Substitutions at a nanobody interface with a reverse transcriptase zinc-binding domain-containing protein from Brachypodium distachyon

Target, possibly one domain of the full protein: MMNRRHCNRSDNSSCKLCLLNVLEDCDHLFFTCPFSVSCWGSLDIYWDMSMDIRDRVRAAKASFSGPSFIMIFLCAAWHIWKQRNSFIFDRSPPSLSSWFAGFKQELFLLSHRIKENHRSILLAWL
Binder, a single-domain antibody (VHH), as it stands at the outset: DVQLQESGGGLVQAGGSLRLSCAASGSTSDIVIMGWWRQAPGKEREFVARIFADGLIQLADSVKGRFTISIDSAENTLALQMNRLKPEDTAVYYCFAYGRGRYWGQGTQVTVSS

Predicted starting complex, target first:
């Protein structure tokens, strides 16, 4: 399982975000976990879970109406990971509003590293 | 599988109100997002409102202050209260549910006459 090698290093292999007793691998943590599904849905990203991950991401990118899909995707996934770690280390339950606030703040900061015309479009979408 | 059935559409004069309902049945325990999209003739389907399992609500800017989304957990139904309707709100309104799968209703027509 990719998750056991890259995503989940605890003795307990169950998902940390949704508190369900299911295997936490990269697919579950980032795509199928109910918490993560809510995060993506708040950005108008609705995965086709019948596809493998590569095709799933490609299809979502093709249908995404906003700008800078890859930057948004990586930033959103990074903050899902941070919510997981905050629960593990700080016992803070996962929170969609907290995730969204952190995502927006980080995306705003990242926007200063891109060209002005792309930044304007991204900030208007944000 | 989840089945979605909309009701409550119809013809209304501008300034009027309608309440749409969407009954969800089947394997609904995996649903984490429900909402409403709409499609006017010749236009792409657009987001109207959605509600998350944790109670967070998002509304399109064009309907903020006029539309309210809610879930009646006892009836397992999603509702959209539409107030101060405008001709621009004329569209087919679709119920949407998302979790392990993506599910759409068949749509209900809302027509707002001036």
């Amino acid at each position: 399982m990719m998750n056991r090698r890259h995503c989940n290093r605890s003795d307990n292999s169950s998902c940390k975000l949704c508190l369900l007793n299911v295997l936490e691998d990269c697919d579950h943590l980032f795509f199928t976990c109910p918490f993560s599904v809510s995060c993506w849905g708040s950005l108008d990203i609705y995965w086709d879970m019948s596809m493998d991950i590569r095709d799933r991401v490609r299809a979502a990118k093709a249908s995404f109406s906003g700008p800078s899909f890859i930057m948004i995707f990586l930033c959103a996934a990074w903050h899902i990971w941070k919510q997981r770690n905050s629960f593990i280390f700080d016992r803070s339950p996962p929170s969609l509003s907290s995730w969204f606030a952190g995502f927006k703040q980080e995306l705003f900061l990242l926007s200063h590293r891109i060209k002005e015309n792309h930044r304007s479009i991204l900030l208007a979408w944000l | 599988d989840v089945q979605l059935q909309e009701s409550g559409g119809g013809l209304v004069q501008a300034g009027g109100s309608l309440r749409l309902s969407c009954a969800a049945s089947g394997s609904t325990s995996d649903i984490v997002i429900m909402g409403w999209w709409r499609q006017a003739p010749g236009k792409e389907r657009e987001f109207v409102a959605r509600i998350f399992a944790d109670g967070l609500i998002q509304l399109a800017d064009s309907v903020k202050g006029r539309f309210t989304i809610s879930i009646d957990s006892a009836e397992n139904t999603l509702a959209l209260q539409m107030n101060r309707l405008k001709p621009e709100d004329t569209a087919v309104y679709y119920c949407f549910a998302y979790g392990r799968g993506r599910y759409w209703g068949q749509g209900t027509q809302v027509t707002v006459s001036s």

Residues are numbered sequentially along each chain as shown. The structures and the binding outcomes reported here are all computational predictions; none was measured.

The site on the target combines a helical surface with neighbouring loops. The helical part offers T32, P34, V37, S38, G41, S42, L43, L96 and F100, a largely nonpolar patch with a few small polar residues. The loops offer D44, Y46, W47 and M49, which bring a negative charge, two aromatic rings and a flexible nonpolar side chain.

In the starting model, V32 and I33 of the binder's CDR1 rest on target P34, V37 and G41. From CDR2, R50 forms a salt bridge with D44 and hydrogen bonds with Y46 and the backbone of G41 and S42, while F52 covers S38, G41, S42 and L96. L56 meets L96, and Q58 meets S42. Framework W37 and CDR3 residues F96 and Y98 gather around Y46. R102, also in CDR3, pairs with D48 and hydrogen-bonds to the backbone of Y46. Each design below is compared with the working design, meaning the best one so far.

The first design combines two CDR2 substitutions, R50L + F52T. If the binder is given this pair, it will likely bind the target much worse, so the starting binder remains the working design. R50 supplies the charge facing D44, and F52 a broad aromatic surface over S38, G41, S42 and L96. Leucine cannot carry that charge and threonine is much smaller, which probably hurts, although the new model is too uncertain to show which contacts survive.

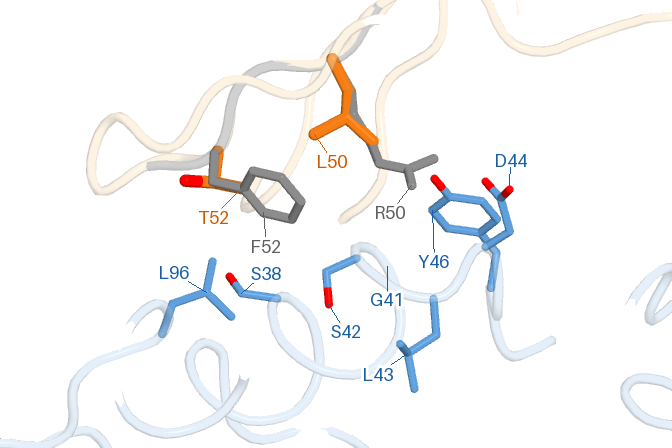
R50L + F52T in CDR2, with the old side chains gray, the new ones orange and target residues, including S42, D44 and L96, blue. In every panel, a dashed line is a polar contact in that particular model; a bond that most other predictions lack is treated as absent in the text.

The second design joins F52Y in CDR2 to R100G in CDR3. Carrying F52Y + R100G, the complex is predicted to be far less stable than the working design, which is kept. Tyrosine retains the ring of F52 but adds a hydroxyl, possibly awkward against the nonpolar part of this surface. R100 makes only slight contact with target M49, and glycine removes its side chain. The placement is unreliable, so the two effects cannot be separated.

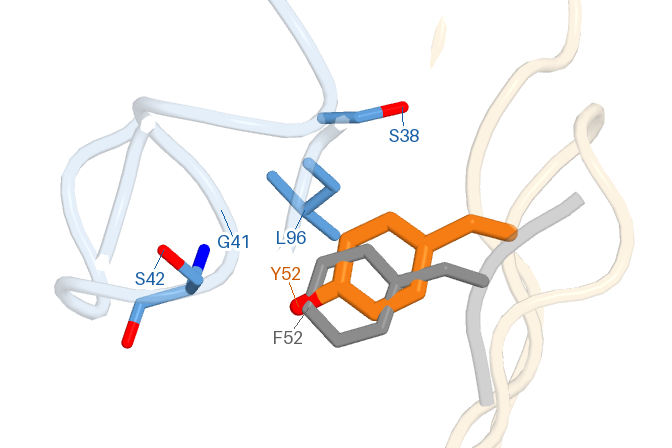
F52Y in CDR2, shown with target S38, G41, S42 and L96.

The third design pairs F52S with G99W, in CDR2 and CDR3 respectively. I'd call F52S + G99W a clear loser for binding the target, as a prediction, and the working design stands. F52 lays its ring over S38, G41, S42 and L96, and serine gives up nearly all of that nonpolar surface, a plausible cause. G99 only grazes V37 and M49, and tryptophan is far larger. Again, no trustworthy arrangement emerges to show what either new residue does.

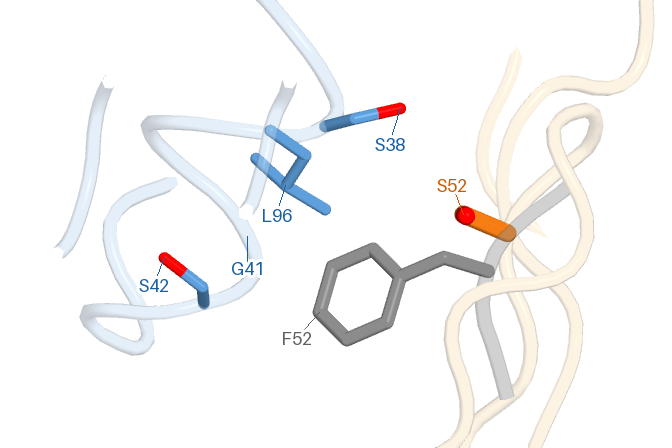
F52S in CDR2, shown with target S38, G41, S42 and L96.

The fourth design replaces two arginines, R50Y in CDR2 and R102Q in CDR3. The R50Y + R102Q variant looks like a much worse binder than the working design by prediction, and it is not adopted. The binder settles in a different pose, where Y50 touches P34 and hydrogen-bonds to the backbone of T32, while Q102 keeps only its packing against Y46. The salt bridges to D44 and D48 are both gone. Tyrosine cannot replace the positive charge facing D44, a likely contributor to the decline.

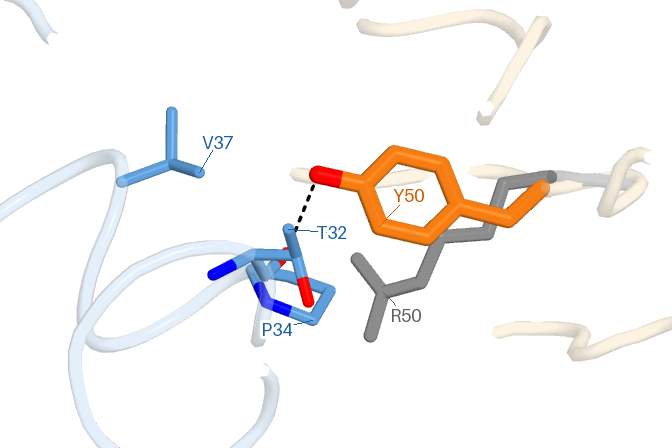
R50Y in CDR2, shown with target T32, P34 and V37.

The fifth design changes two CDR3 arginines, R100M + R102K. If the binder is given this pair, it will likely bind the target better, and it becomes the working design. R100 had scarcely met M49, whereas M100 packs against both T32 and M49, a setting that plausibly suits a flexible nonpolar side chain. K102 keeps the packing on Y46 and the hydrogen bond to its backbone, but loses the D48 salt bridge. Q58 also gains a hydrogen bond to the backbone of S42. The gain belongs to the pair, since neither substitution is isolated.

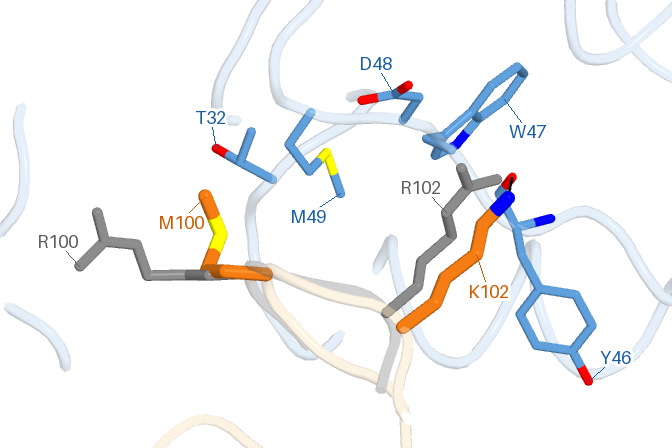
R100M + R102K in CDR3, shown with target T32, Y46, W47, D48 and M49.

The sixth design alters two CDR2 positions, A53S + I57T. Carrying both, the complex is predicted to be more stable than the working design and takes its place. A53 had no steady contact with the target, and S53 merely grazes S38. Position 57 has no steady contact either before or after. Both changes add a hydroxyl, but the contacts do not explain the improvement.

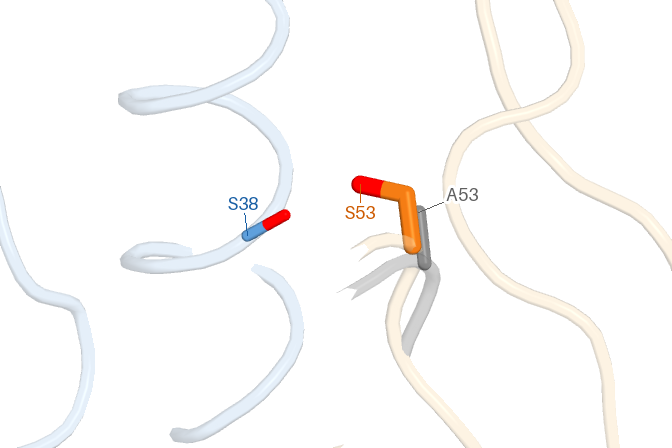
A53S in CDR2, shown with target S38.

The seventh design tests L56D in CDR2 together with M100R in CDR3. I'd call L56D + M100R a loser for binding the target, on the modelled evidence, so the working design is unchanged. L56 packs on L96, but D56 only brushes it; a charged side chain is probably a poor match for a nonpolar leucine. R100 loses the packing on T32 and retains a faint touch on M49. Either loss could contribute.

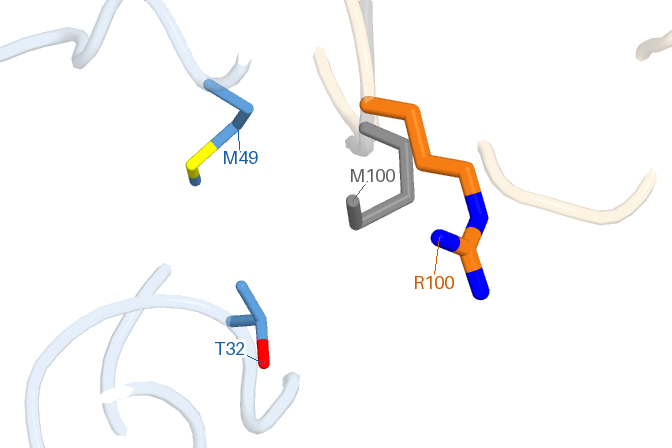
M100R in CDR3, shown with target T32 and M49.

The eighth design combines V32L in CDR1 with M100R. The V32L + M100R variant looks like a much worse binder than the working design by prediction, and it is set aside. V32 touches P34, V37 and S38, and L32 keeps the first two. R100 has no steady target contact, and K102 loses its hydrogen bond to the backbone of Y46. Exchanging nonpolar methionine for charged arginine probably weakens the contact near T32 and M49.

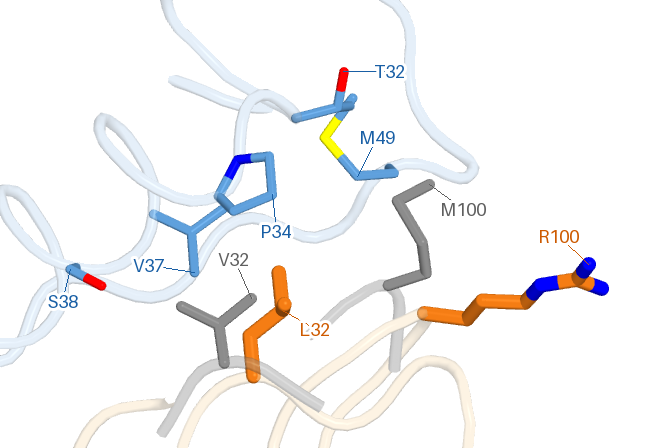
V32L + M100R, shown with target T32, P34, V37, S38 and M49.

The ninth design places D54S in CDR2 alongside M100R. If the binder is given D54S + M100R, it will likely bind the target much worse, so the working design continues. D54 only grazes L96, and S54 does not hold even that. R100 again lacks steady contact. W37 stops packing on Y46, and R50 and Q58 lose hydrogen bonds to the backbone of S42. The loss of methionine's nonpolar surface may contribute, but the pair leaves the role of D54S unresolved.

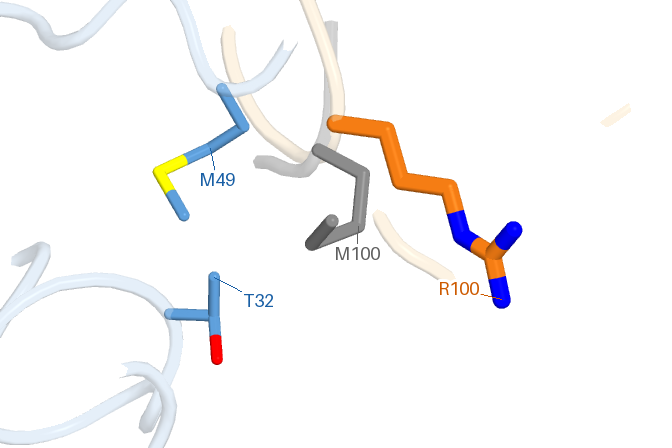
M100R in CDR3, shown with target T32 and M49.

The tenth design joins V32L to L56D. Carrying V32L + L56D, the complex is predicted to be far less stable than the working design, which remains in place. L32 still meets P34 and V37, without S38, while D56 barely reaches L96. Hydrogen bonds from Q58 to the backbone of S42 and from K102 to that of Y46 disappear, along with M100's packing on T32. Putting a charge against L96 is a reasonable suspect, though not an isolated one.

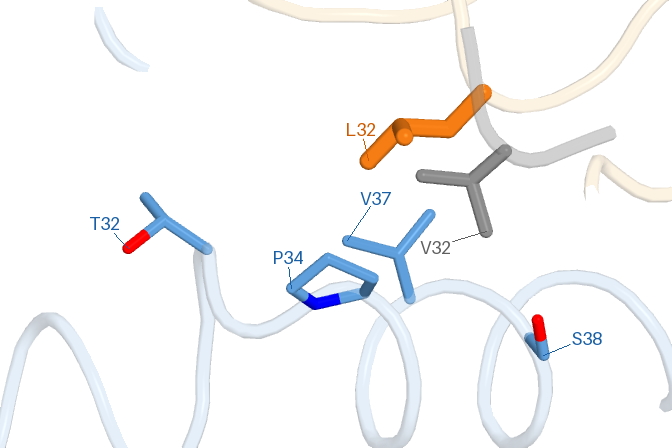
V32L in CDR1, shown with target T32, P34, V37 and S38.

The eleventh design carries V32L with G99A in CDR3. I'd call V32L + G99A neutral for binding the target, as far as prediction goes; the working design is retained. L32 holds P34 and V37 but not S38, and A99 gives up a faint touch on M49. K102 loses its hydrogen bond to the backbone of Y46, yet I33 gains packing on Y46, Y98 on W47, and the backbone of M100 hydrogen-bonds to that of M49. These gains may offset the losses.

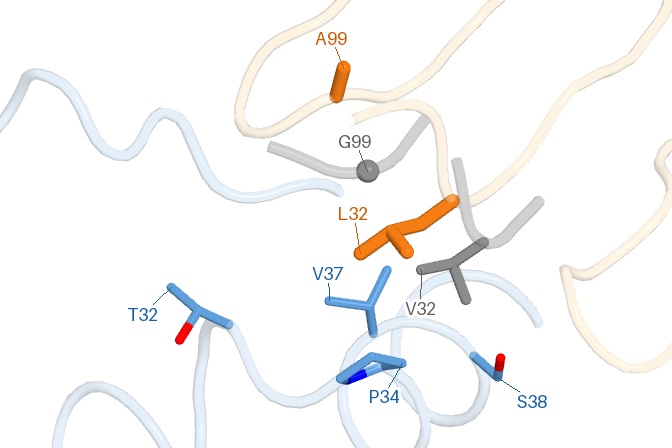
V32L + G99A, shown with target T32, P34, V37 and S38.

The twelfth design changes neighbouring CDR2 residues, S53R + D54S. This variant looks like a much worse binder than the working design by prediction, and it is not carried forward. R53 shifts from a light touch on S38 to one on P34, and S54 loses D54's slight contact with L96. Elsewhere, R50 drops a hydrogen bond to the backbone of S42, and M100 no longer packs on T32 or M49. A bulky charged arginine may disturb this region, but the direct contacts explain little.

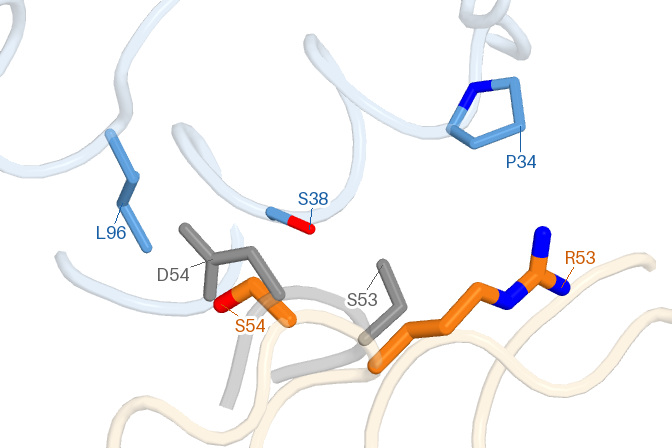
S53R + D54S in CDR2, shown with target P34, S38 and L96.

The thirteenth design is V32L + D54S, spanning CDR1 and CDR2. If the binder is given this pair, it will likely bind the target much worse, and the working design stays. L32 packs only on V37, and S54 has no steady contact. R50 loses hydrogen bonds to Y46 and the backbone of S42, while F52 stops packing on S42. New contacts from I33 to Y46 and Q58 to S42 apparently do not compensate. Removing D54's negative charge may matter, although its direct contact was slight.

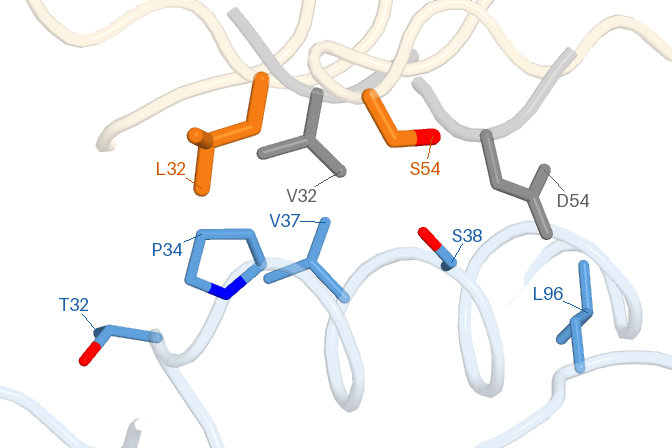
V32L + D54S, shown with target T32, P34, V37, S38 and L96.

The fourteenth design combines D54S with K102Q in CDR3. Carrying D54S + K102Q, the complex is predicted to be far less stable than the working design, which is kept. K102 had packed on Y46 and hydrogen-bonded to its backbone; Q102 only skims Y46, W47 and D48. S54 again finds no steady contact, W37 leaves Y46, and M100 leaves T32 and M49. The shorter, uncharged glutamine is probably a weak substitute for lysine here.

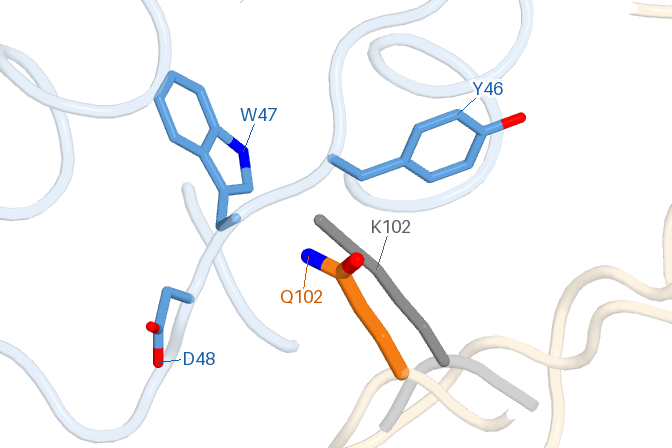
K102Q in CDR3, shown with target Y46, W47 and D48.

The fifteenth design alters two CDR2 residues, F52L + Q58R. I'd call F52L + Q58R a clear loser for binding the target, in prediction only, and the working design survives. L52 retains S42 but loses S38, G41 and L96, perhaps because leucine is smaller and has no ring. R58 keeps the hydrogen bond to the backbone of S42 and adds a salt bridge with D44. That addition does not rescue the pair: R50 loses its hydrogen bond to Y46, L56 leaves L96, and M100 leaves M49.

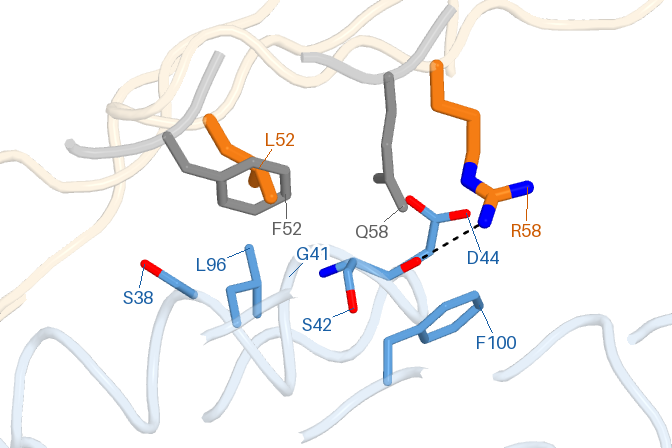
F52L + Q58R in CDR2, shown with target S38, G41, S42, D44, L96 and F100.

The sixteenth design pairs V32A with M100R. The V32A + M100R variant looks like a worse binder than the working design by prediction, so it is passed over. A32 still touches P34 and V37 but no longer S38, consistent with its smaller size. R100 merely brushes M49 and loses T32. I33 picks up S38, while R50 loses a hydrogen bond to the backbone of S42. The blame cannot be divided between the two.

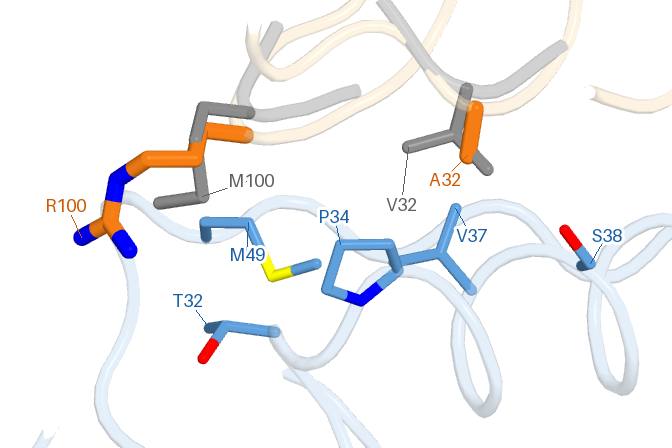
V32A + M100R, shown with target T32, P34, V37, S38 and M49.

The seventeenth design makes two CDR3 substitutions, G99S + K102Y. If the binder is given this pair, it will likely bind the target much worse, leaving the working design as it was. Y102 still packs on Y46 but lacks lysine's charge and its hydrogen bond to the backbone there. S99 loses G99's faint touch on M49. W37 also leaves Y46, and Q58 loses its hydrogen bond to the backbone of S42. An aromatic ring at 102 may not replace what lysine supplies, if that position is the cause.

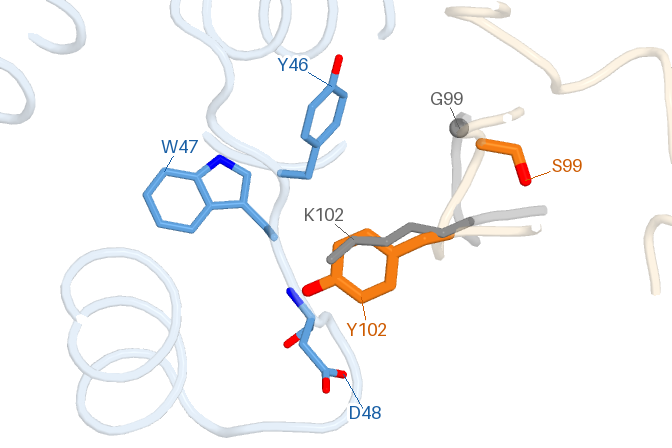
G99S + K102Y in CDR3, shown with target Y46, W47 and D48.

The overall best is therefore the starting binder with R100M, R102K, A53S and I57T, predicted to bind far better than the start: DVQLQESGGGLVQAGGSLRLSCAASGSTSDIVIMGWWRQAPGKEREFVARIFSDGLTQLADSVKGRFTISIDSAENTLALQMNRLKPEDTAVYYCFAYGMGKYWGQGTQVTVSS

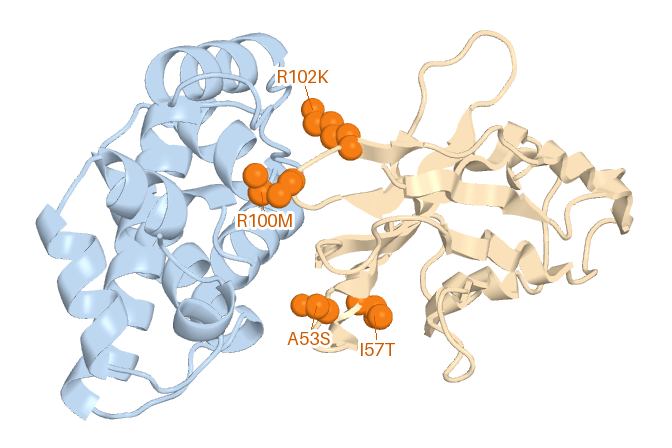
The whole final complex, with the target pale blue, the binder pale orange and the side chains that differ from the start as orange spheres.

For this target, the predictions favor a binder that covers the helical patch with nonpolar side chains and meets the adjoining loops with aromatic and positively charged ones. At 52, phenylalanine is favored over S38, G41, S42 and L96; designs with threonine, serine, tyrosine or leucine all fare much worse, though always with a partner substitution. Arginine at 50 suits D44, Y46 and the S42 backbone, and neither leucine nor tyrosine is supported in its place. L56 suits L96, and aspartate there is best avoided, though it too was tried only in pairs.

In CDR3, the predictions favor methionine at 100 beside T32 and M49, and lysine at 102 beside Y46. Returning arginine to 100, or placing glutamine or tyrosine at 102, accompanies a decline each time, but never alone. W37, F96 and Y98 complete the aromatic cluster around Y46 and were not varied. At 32, a nonpolar residue is appropriate: valine is retained, and leucine is tolerated in one pairing. D54 is better kept, since every design with D54S falls far behind, for reasons its slight contact does not reveal. Serine at 53 and threonine at 57 are favored only as a pair, with their benefit unexplained.